Client: The target is the Legionella chemotaxis protein CheW: MTEPSKLKILLCRLSHVDVCIELQYVIKAFLIPLFKIIPNSPPYLAGLINWGGHSIPLVDWAFCMGSTREEPYSPDTPVLLCTDGKQFAGVIVDKILGLIEVEKTQLQLNDAFREEKAPFAAAVTIDANISLLIDIHQLLKIQLTESKIPALNNR

The starting design is a 68-residue minibinder: SNIYNFLQELAQQLKEAIAKGKMSKESFEGYLKVLESMRDKYSDDFTEEQNKELDEQIEEVKKLIESL

In silico complex, binder last:
Amino acid sequence: MTEPSKLKILLCRLSHVDVCIELQYVIKAFLIPLFKIIPNSPPYLAGLINWGGHSIPLVDWAFCMGSTREEPYSPDTPVLLCTDGKQFAGVIVDKILGLIEVEKTQLQLNDAFREEKAPFAAAVTIDANISLLIDIHQLLKIQLTESKIPALNNR
Amino acid sequence: SNIYNFLQELAQQLKEAIAKGKMSKESFEGYLKVLESMRDKYSDDFTEEQNKELDEQIEEVKKLIESL
Repeated sequence: MTEPSKLKILLCRLSHVDVCIELQYVIKAFLIPLFKIIPNSPPYLAGLINWGGHSIPLVDWAFCMGSTREEPYSPDTPVLLCTDGKQFAGVIVDKILGLIEVEKTQLQLNDAFREEKAPFAAAVTIDANISLLIDIHQLLKIQLTESKIPALNNR
Repeated sequence: SNIYNFLQELAQQLKEAIAKGKMSKESFEGYLKVLESMRDKYSDDFTEEQNKELDEQIEEVKKLIESL
């Protein structure tokens, strides 16, 4: 069994910080659509969107970074449709910067990081800039295990 | 804890990046917010010693950024 030595990651900007997502978990990017706000939801849950007949949570990861959102999202706000093969989420970012390849050793990715409940799996330096690798599995688990949000898990 | 290891590694990378001077002060402040937010959110997952070390690392980073 052979694993690739490089990974494709999608670089994004979020709250003055670079973040990234492994491309294999990204289905597509689109501009933020109209969404339904859920009363009393956690700050990181912006609302719900309908995508292909599915009710998908729209997640603002900036709130997991200690940031607040003082202005409404703009019509140009990017959203990444992400999945771990079981659940789906729309991930709000401020800007999509590009697609790059990195060596797996730069990410210190191992199975233990992927099994933790943290929202980031690694901090990686790219051209002297730091990018925080989003752990999409934990993003989907953490955001969807809050039992007080009945519409998130449209079954 | 892999969360603890991530925060230690981020703090170390941030100190190195500040020494190189290649990012804006606003970006460094953004990464500091990540350190602080996650340390607070996951503090119950860390030992008392780990929390003390993280607090020392965060304070060191904060002082370096303030000196920019």

How does it sit?

Consultant: Two helices and their connecting loop meet the target. On the first helix, F6 and L10 lie against target A123 and nearby nonpolar residues. On the second, Y31 touches target V17 and I130, while M38 and Y42 reach target P119. All structures and outcomes here are computed predictions, not measurements.

Client: True or false: F6→K strengthens binding.

Consultant: False; predicted binding is essentially unchanged. Phenylalanine rests on target F120, A122 and A123. Lysine touches A118 and F120 and hydrogen-bonds to the latter's backbone, perhaps offsetting the lost ring. F6 stays.

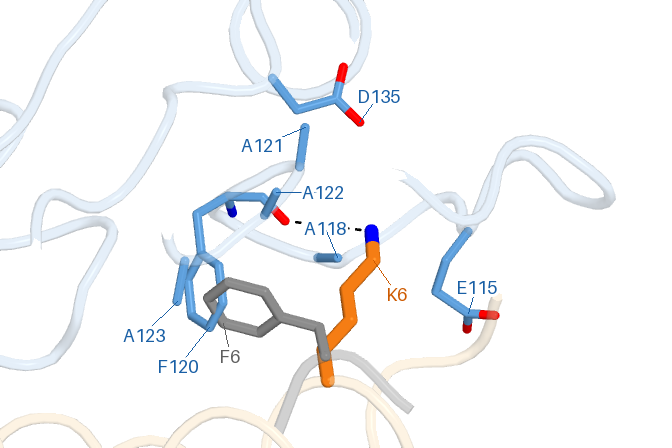
F6→K near target A118, F120 and A123, with the old side chain gray, the new orange and target residues blue. Here and below, any dashes link polar atoms that lie close in one sampled model; some don't hold up in repeat predictions, and the text doesn't count them.

Client: Does the Y42→S variant bind less well than the parent?

Consultant: Yes, less well in the prediction, with no reliable pose. Tyrosine lies against target K117 and P119 and hydrogen-bonds to the K117 backbone. Serine is probably too short for either job.

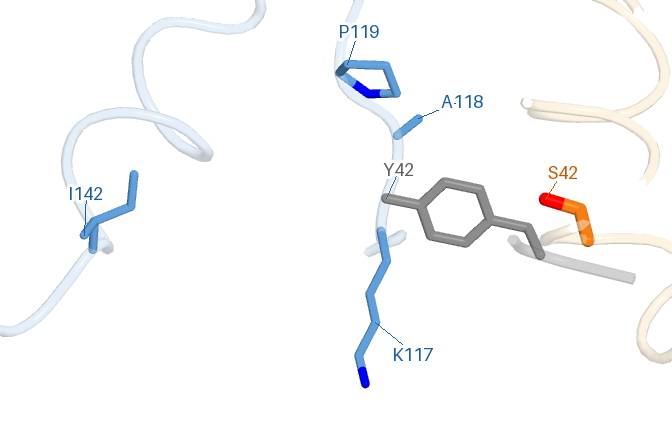
Y42→S near target K117 and P119.

Client: Describe the change in affinity from E9→F with V34→L.

Consultant: Predicted affinity falls, and the pose becomes uncertain. Binder E9 has no steady contact, while V34 nestles against target M65 and L132. Leucine might crowd that spot, but either substitution could be responsible.

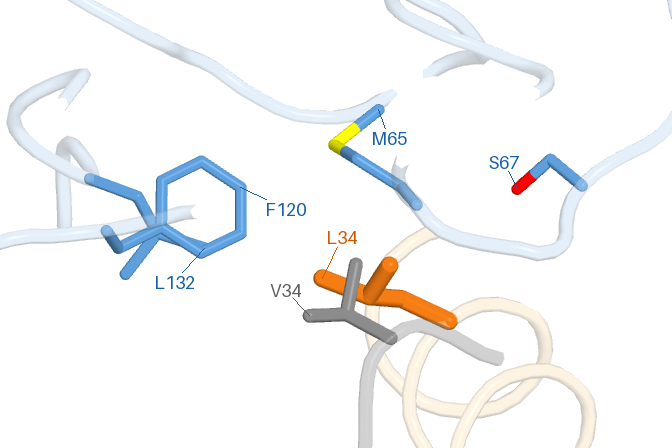
V34→L near target M65 and L132.

Client: What happens if we go with Y31→M?

Consultant: Modelled binding weakens, leaving no dependable pose. Tyrosine contacts target V17, I130 and L132 and hydrogen-bonds to the backbones of D18 and I130. Methionine lacks both ring and hydroxyl, which likely explains the loss.

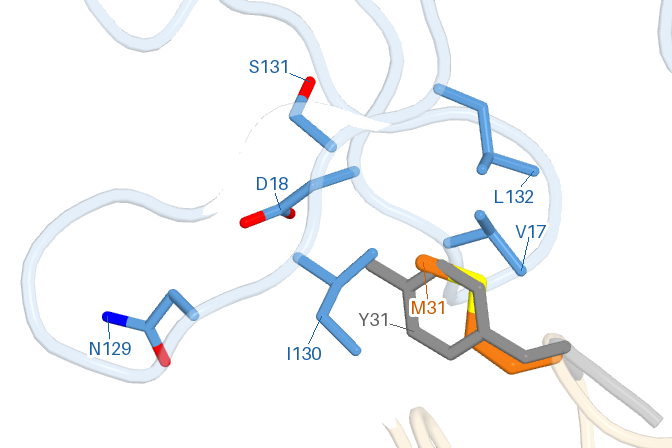
Y31→M near target V17, D18 and I130.

Client: True or false: M38→I strengthens binding.

Consultant: False; it is predicted to weaken, with the placement unclear. Methionine reaches target P119 and F120, and shorter, branched isoleucine may fit there poorly.

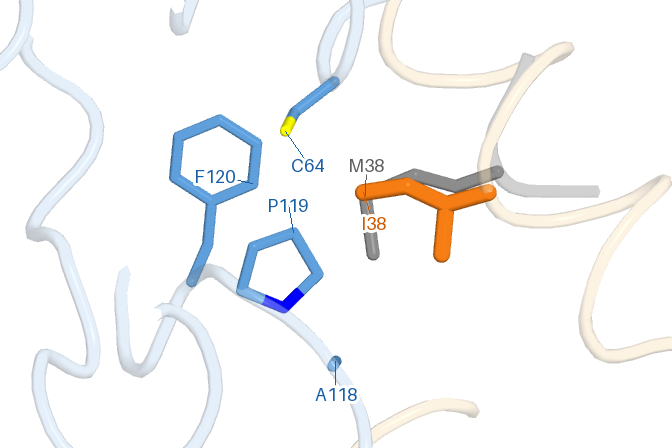
M38→I near target P119 and F120.

Client: Does S37→T bind less well than the parent?

Consultant: No, it is predicted to bind better. Serine only grazes target M65 and G66, whereas threonine settles against them, plausibly through its extra methyl group. This becomes the parent.

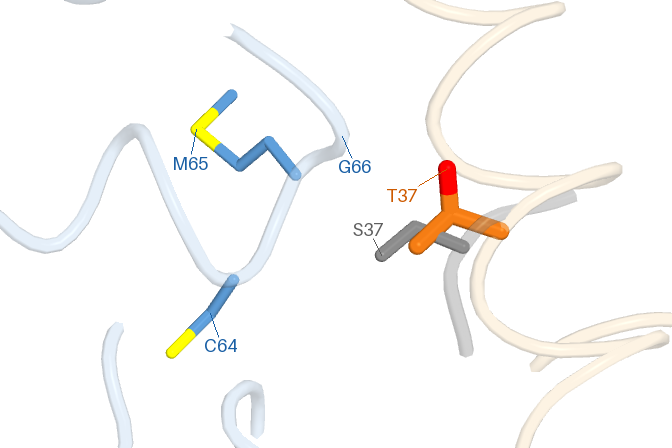
S37→T near target M65 and G66.

Client: How does affinity change with M38→Q?

Consultant: Predicted affinity falls, and no convincing pose emerges. In this parent, a polar amide seems a poor replacement for methionine's greasy contact with target P119 and F120.

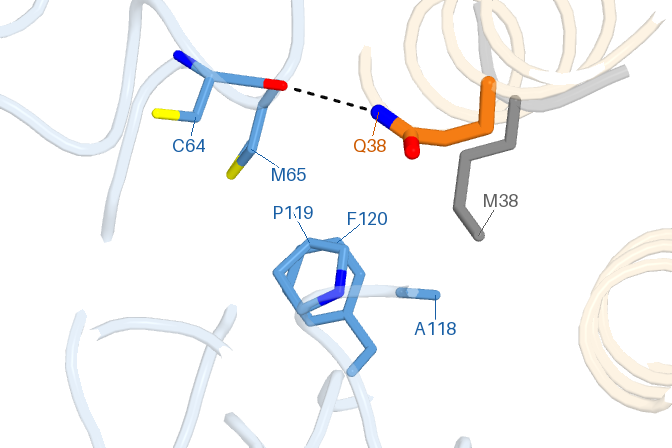
M38→Q near target C64, P119 and F120.

Client: What if we go with N2→Q and L10→N?

Consultant: Predicted binding gets much weaker, without a trustworthy pose. Binder N2 touches target A112 and E116, and L10 covers target A123, I130 and L132. Putting polar asparagine on that nonpolar patch is a plausible cause, though neither substitution appears alone.

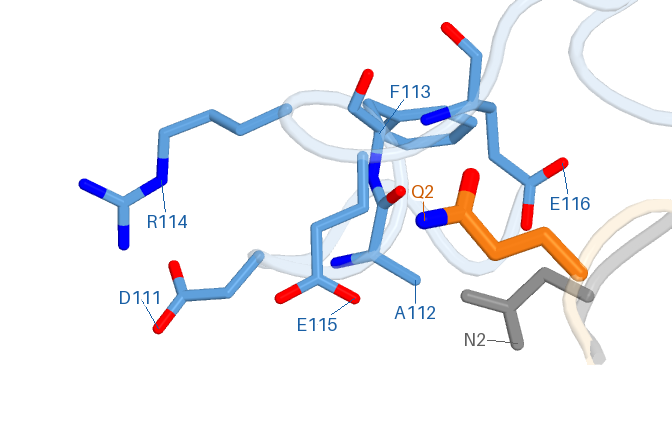
N2→Q, laid onto the parent's pose, near target A112 and E116.

Client: True or false: K41→A strengthens binding.

Consultant: True, predicted binding improves. Lysine has no steady contact, but alanine touches target K148 and I149. Binder Y42 also reaches them, and D45 forms a salt bridge with K148, although binder L10 and Q13 lose target A123. Removing a long, positive side chain may let this lysine-bearing stretch approach. This is the new parent.

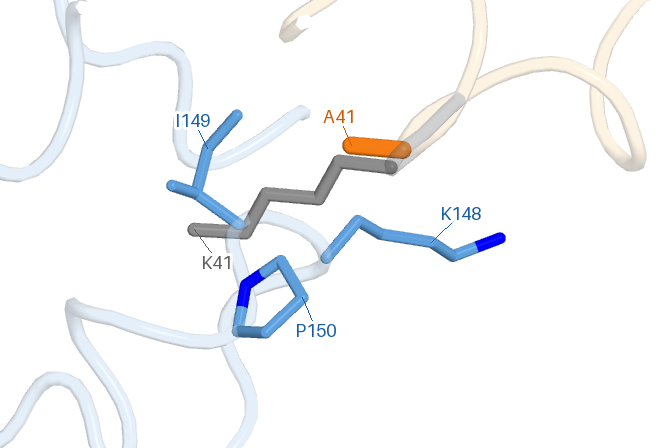
K41→A near target K148 and I149.

Client: Does K22→R bind less well than the parent?

Consultant: No, about as well by prediction. Both long, positive side chains touch target A128 from the binder's loop, so arginine seems to add little. K22 stays.

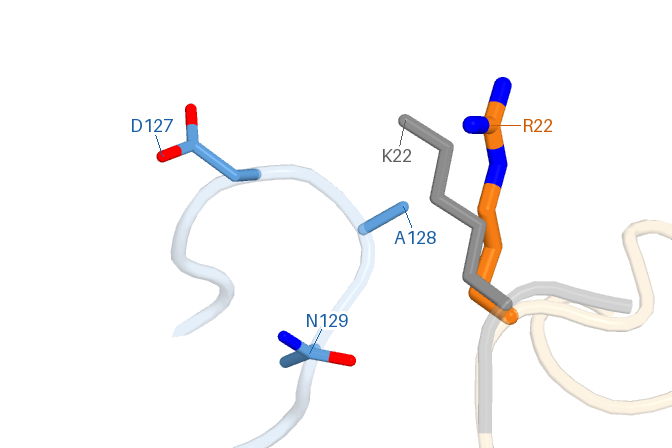
K22→R near target A128.

Client: Describe the effect of I3→W with T37→F.

Consultant: Predicted affinity falls sharply, and the pose is unresolved. Binder I3 sits against target F113, E116 and A118, while T37 now just brushes the target around M65. Either large ring could be too bulky.

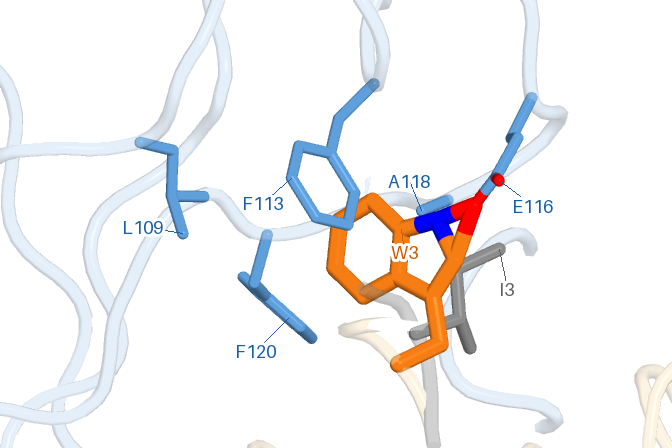
I3→W near target F113, E116 and A118.

Client: What happens with D45→N?

Consultant: Nothing really; computed binding is roughly unchanged. Neutral asparagine loses the salt bridge to target K148, while binder S1 and Q13 gain hydrogen bonds. The bridge looks dispensable, but the parent keeps D45.

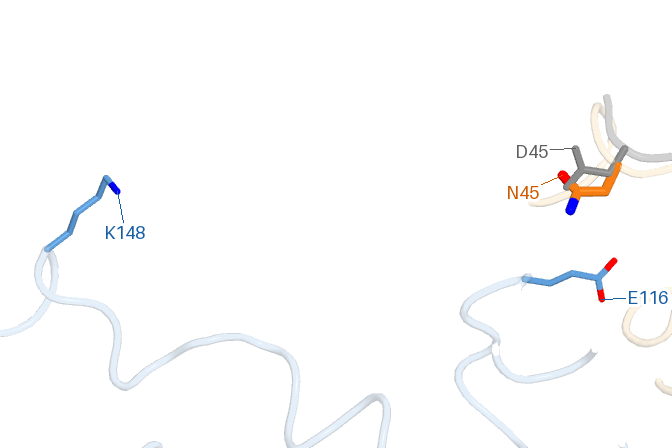
D45→N near target E116 and K148.

Client: True or false: K33→W strengthens binding.

Consultant: False; predicted binding is far weaker, with no clear pose. Flexible lysine lies against target G66, where a broad, rigid ring may be hard to accommodate.

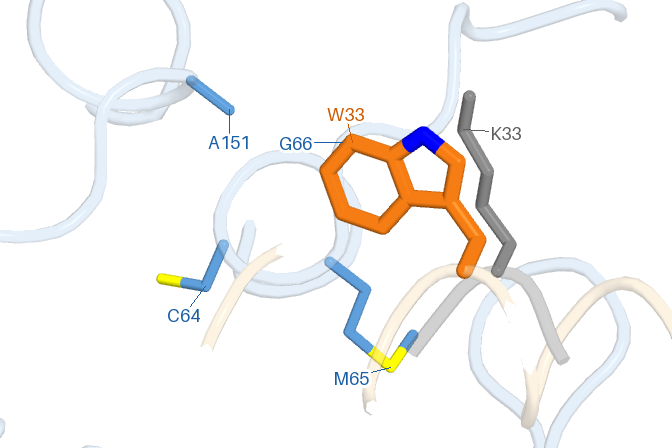
K33→W near target M65 and G66.

Client: Does G30→A with M38→Q bind less well than the parent?

Consultant: No, it is predicted to bind far better. Glycine skims target V17, whereas alanine rests on target H16 and generally steadies helices. Glutamine trades methionine's contact with target P119 for a hydrogen bond to the C64 backbone. Binder L10 and Q13 also regain target A123.

M38→Q alone fared worse earlier, but that parent also lacked A41, so the gain cannot be assigned to either substitution. Both carry forward.

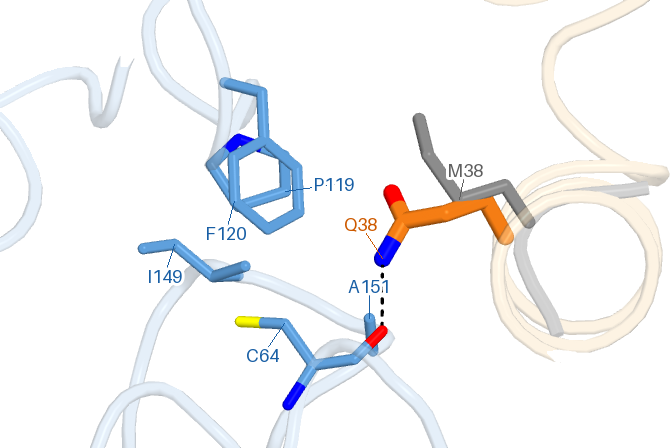
M38→Q near target C64 and P119.

Client: How does affinity change with N2→H and K33→Y?

Consultant: Predicted affinity drops steeply. Histidine shifts a backbone hydrogen bond from target E115 to E116 and engages A121, while tyrosine adds a hydrogen bond to the target's G66 backbone. However, binder V34, T37 and A41 lose contacts. A ring at 33 may displace the second helix, though histidine could share the blame.

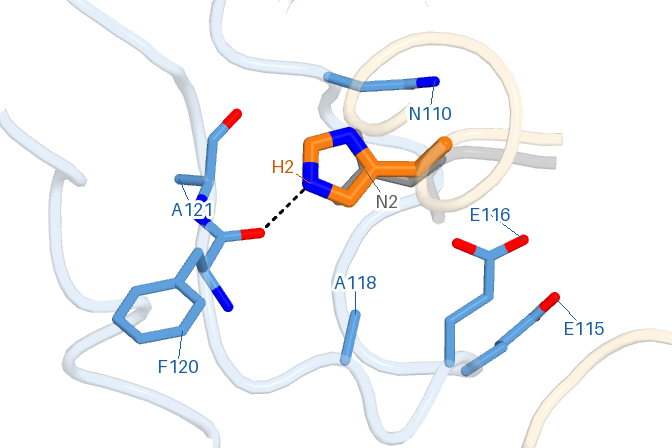
N2→H near target E115, E116 and A121.

Client: What if we go with Q13→L?

Consultant: Modelled binding gets much weaker. Glutamine hydrogen-bonds to target T125 and the backbones of A123 and T125. Leucine keeps only the contact with target I130, and binder F6, L10 and M23 lose contacts too. The amide probably anchors this helix against the target's strand.

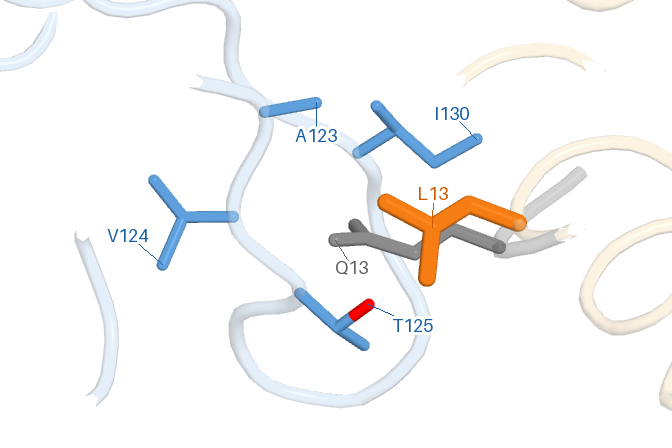
Q13→L near target A123, T125 and I130.

Client: True or false: E9→Q with Q13→L strengthens binding.

Consultant: False; predicted binding is weaker. Leucine touches target A123, V124 and I130, again without hydrogen bonds. Binder E9 hardly meets the target, but Q9 hydrogen-bonds to the A123 backbone. That may partly compensate, since the drop is smaller than with Q13→L alone.

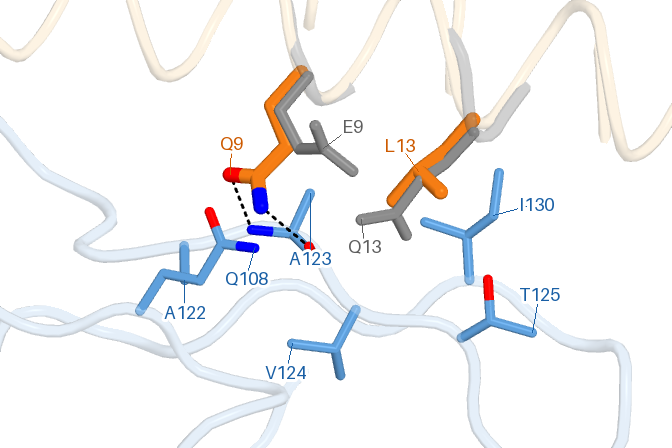
Q13→L and E9→Q near target A123, V124 and T125.

Client: Which design comes out best?

Consultant: The one carrying G30→A, S37→T, M38→Q and K41→A. It has a confidently modelled interface and is predicted to bind far better than the start: SNIYNFLQELAQQLKEAIAKGKMSKESFEAYLKVLETQRDAYSDDFTEEQNKELDEQIEEVKKLIESL

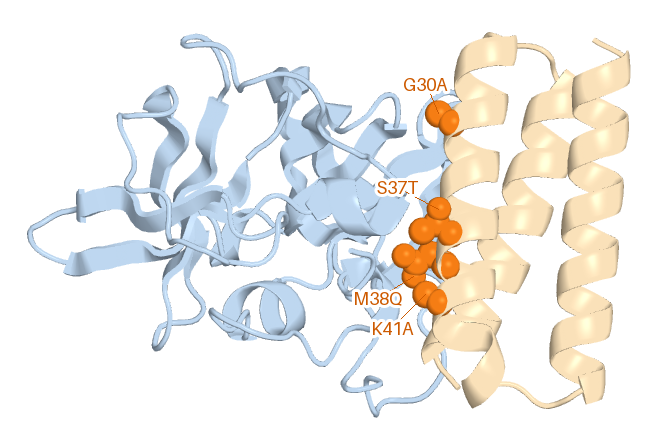
The final complex, with the target pale blue, the binder pale orange and side chains that differ from the start as orange spheres.

Client: What does this target want from a binder?

Consultant: The predictions favor side chains that combine close contact with hydrogen bonds to the target's backbone: binder Q13 at A123 and T125, Y31 at D18 and I130, and Y42 at K117. Nonpolar L10 and V34 cover the patch around target L132, though neither is changed alone.

Along the second helix, they favor small residues: threonine at 37, alanine at 41, and alanine at 30 together with glutamine at 38. Binder positions 6, 22 and 45 tolerate the replacements tried.

They argue against removing the amide at 13, giving up either tyrosine, or putting isoleucine at 38 or bulky rings at 33. Position 38 also cautions that a substitution's predicted worth can depend on the residues around it.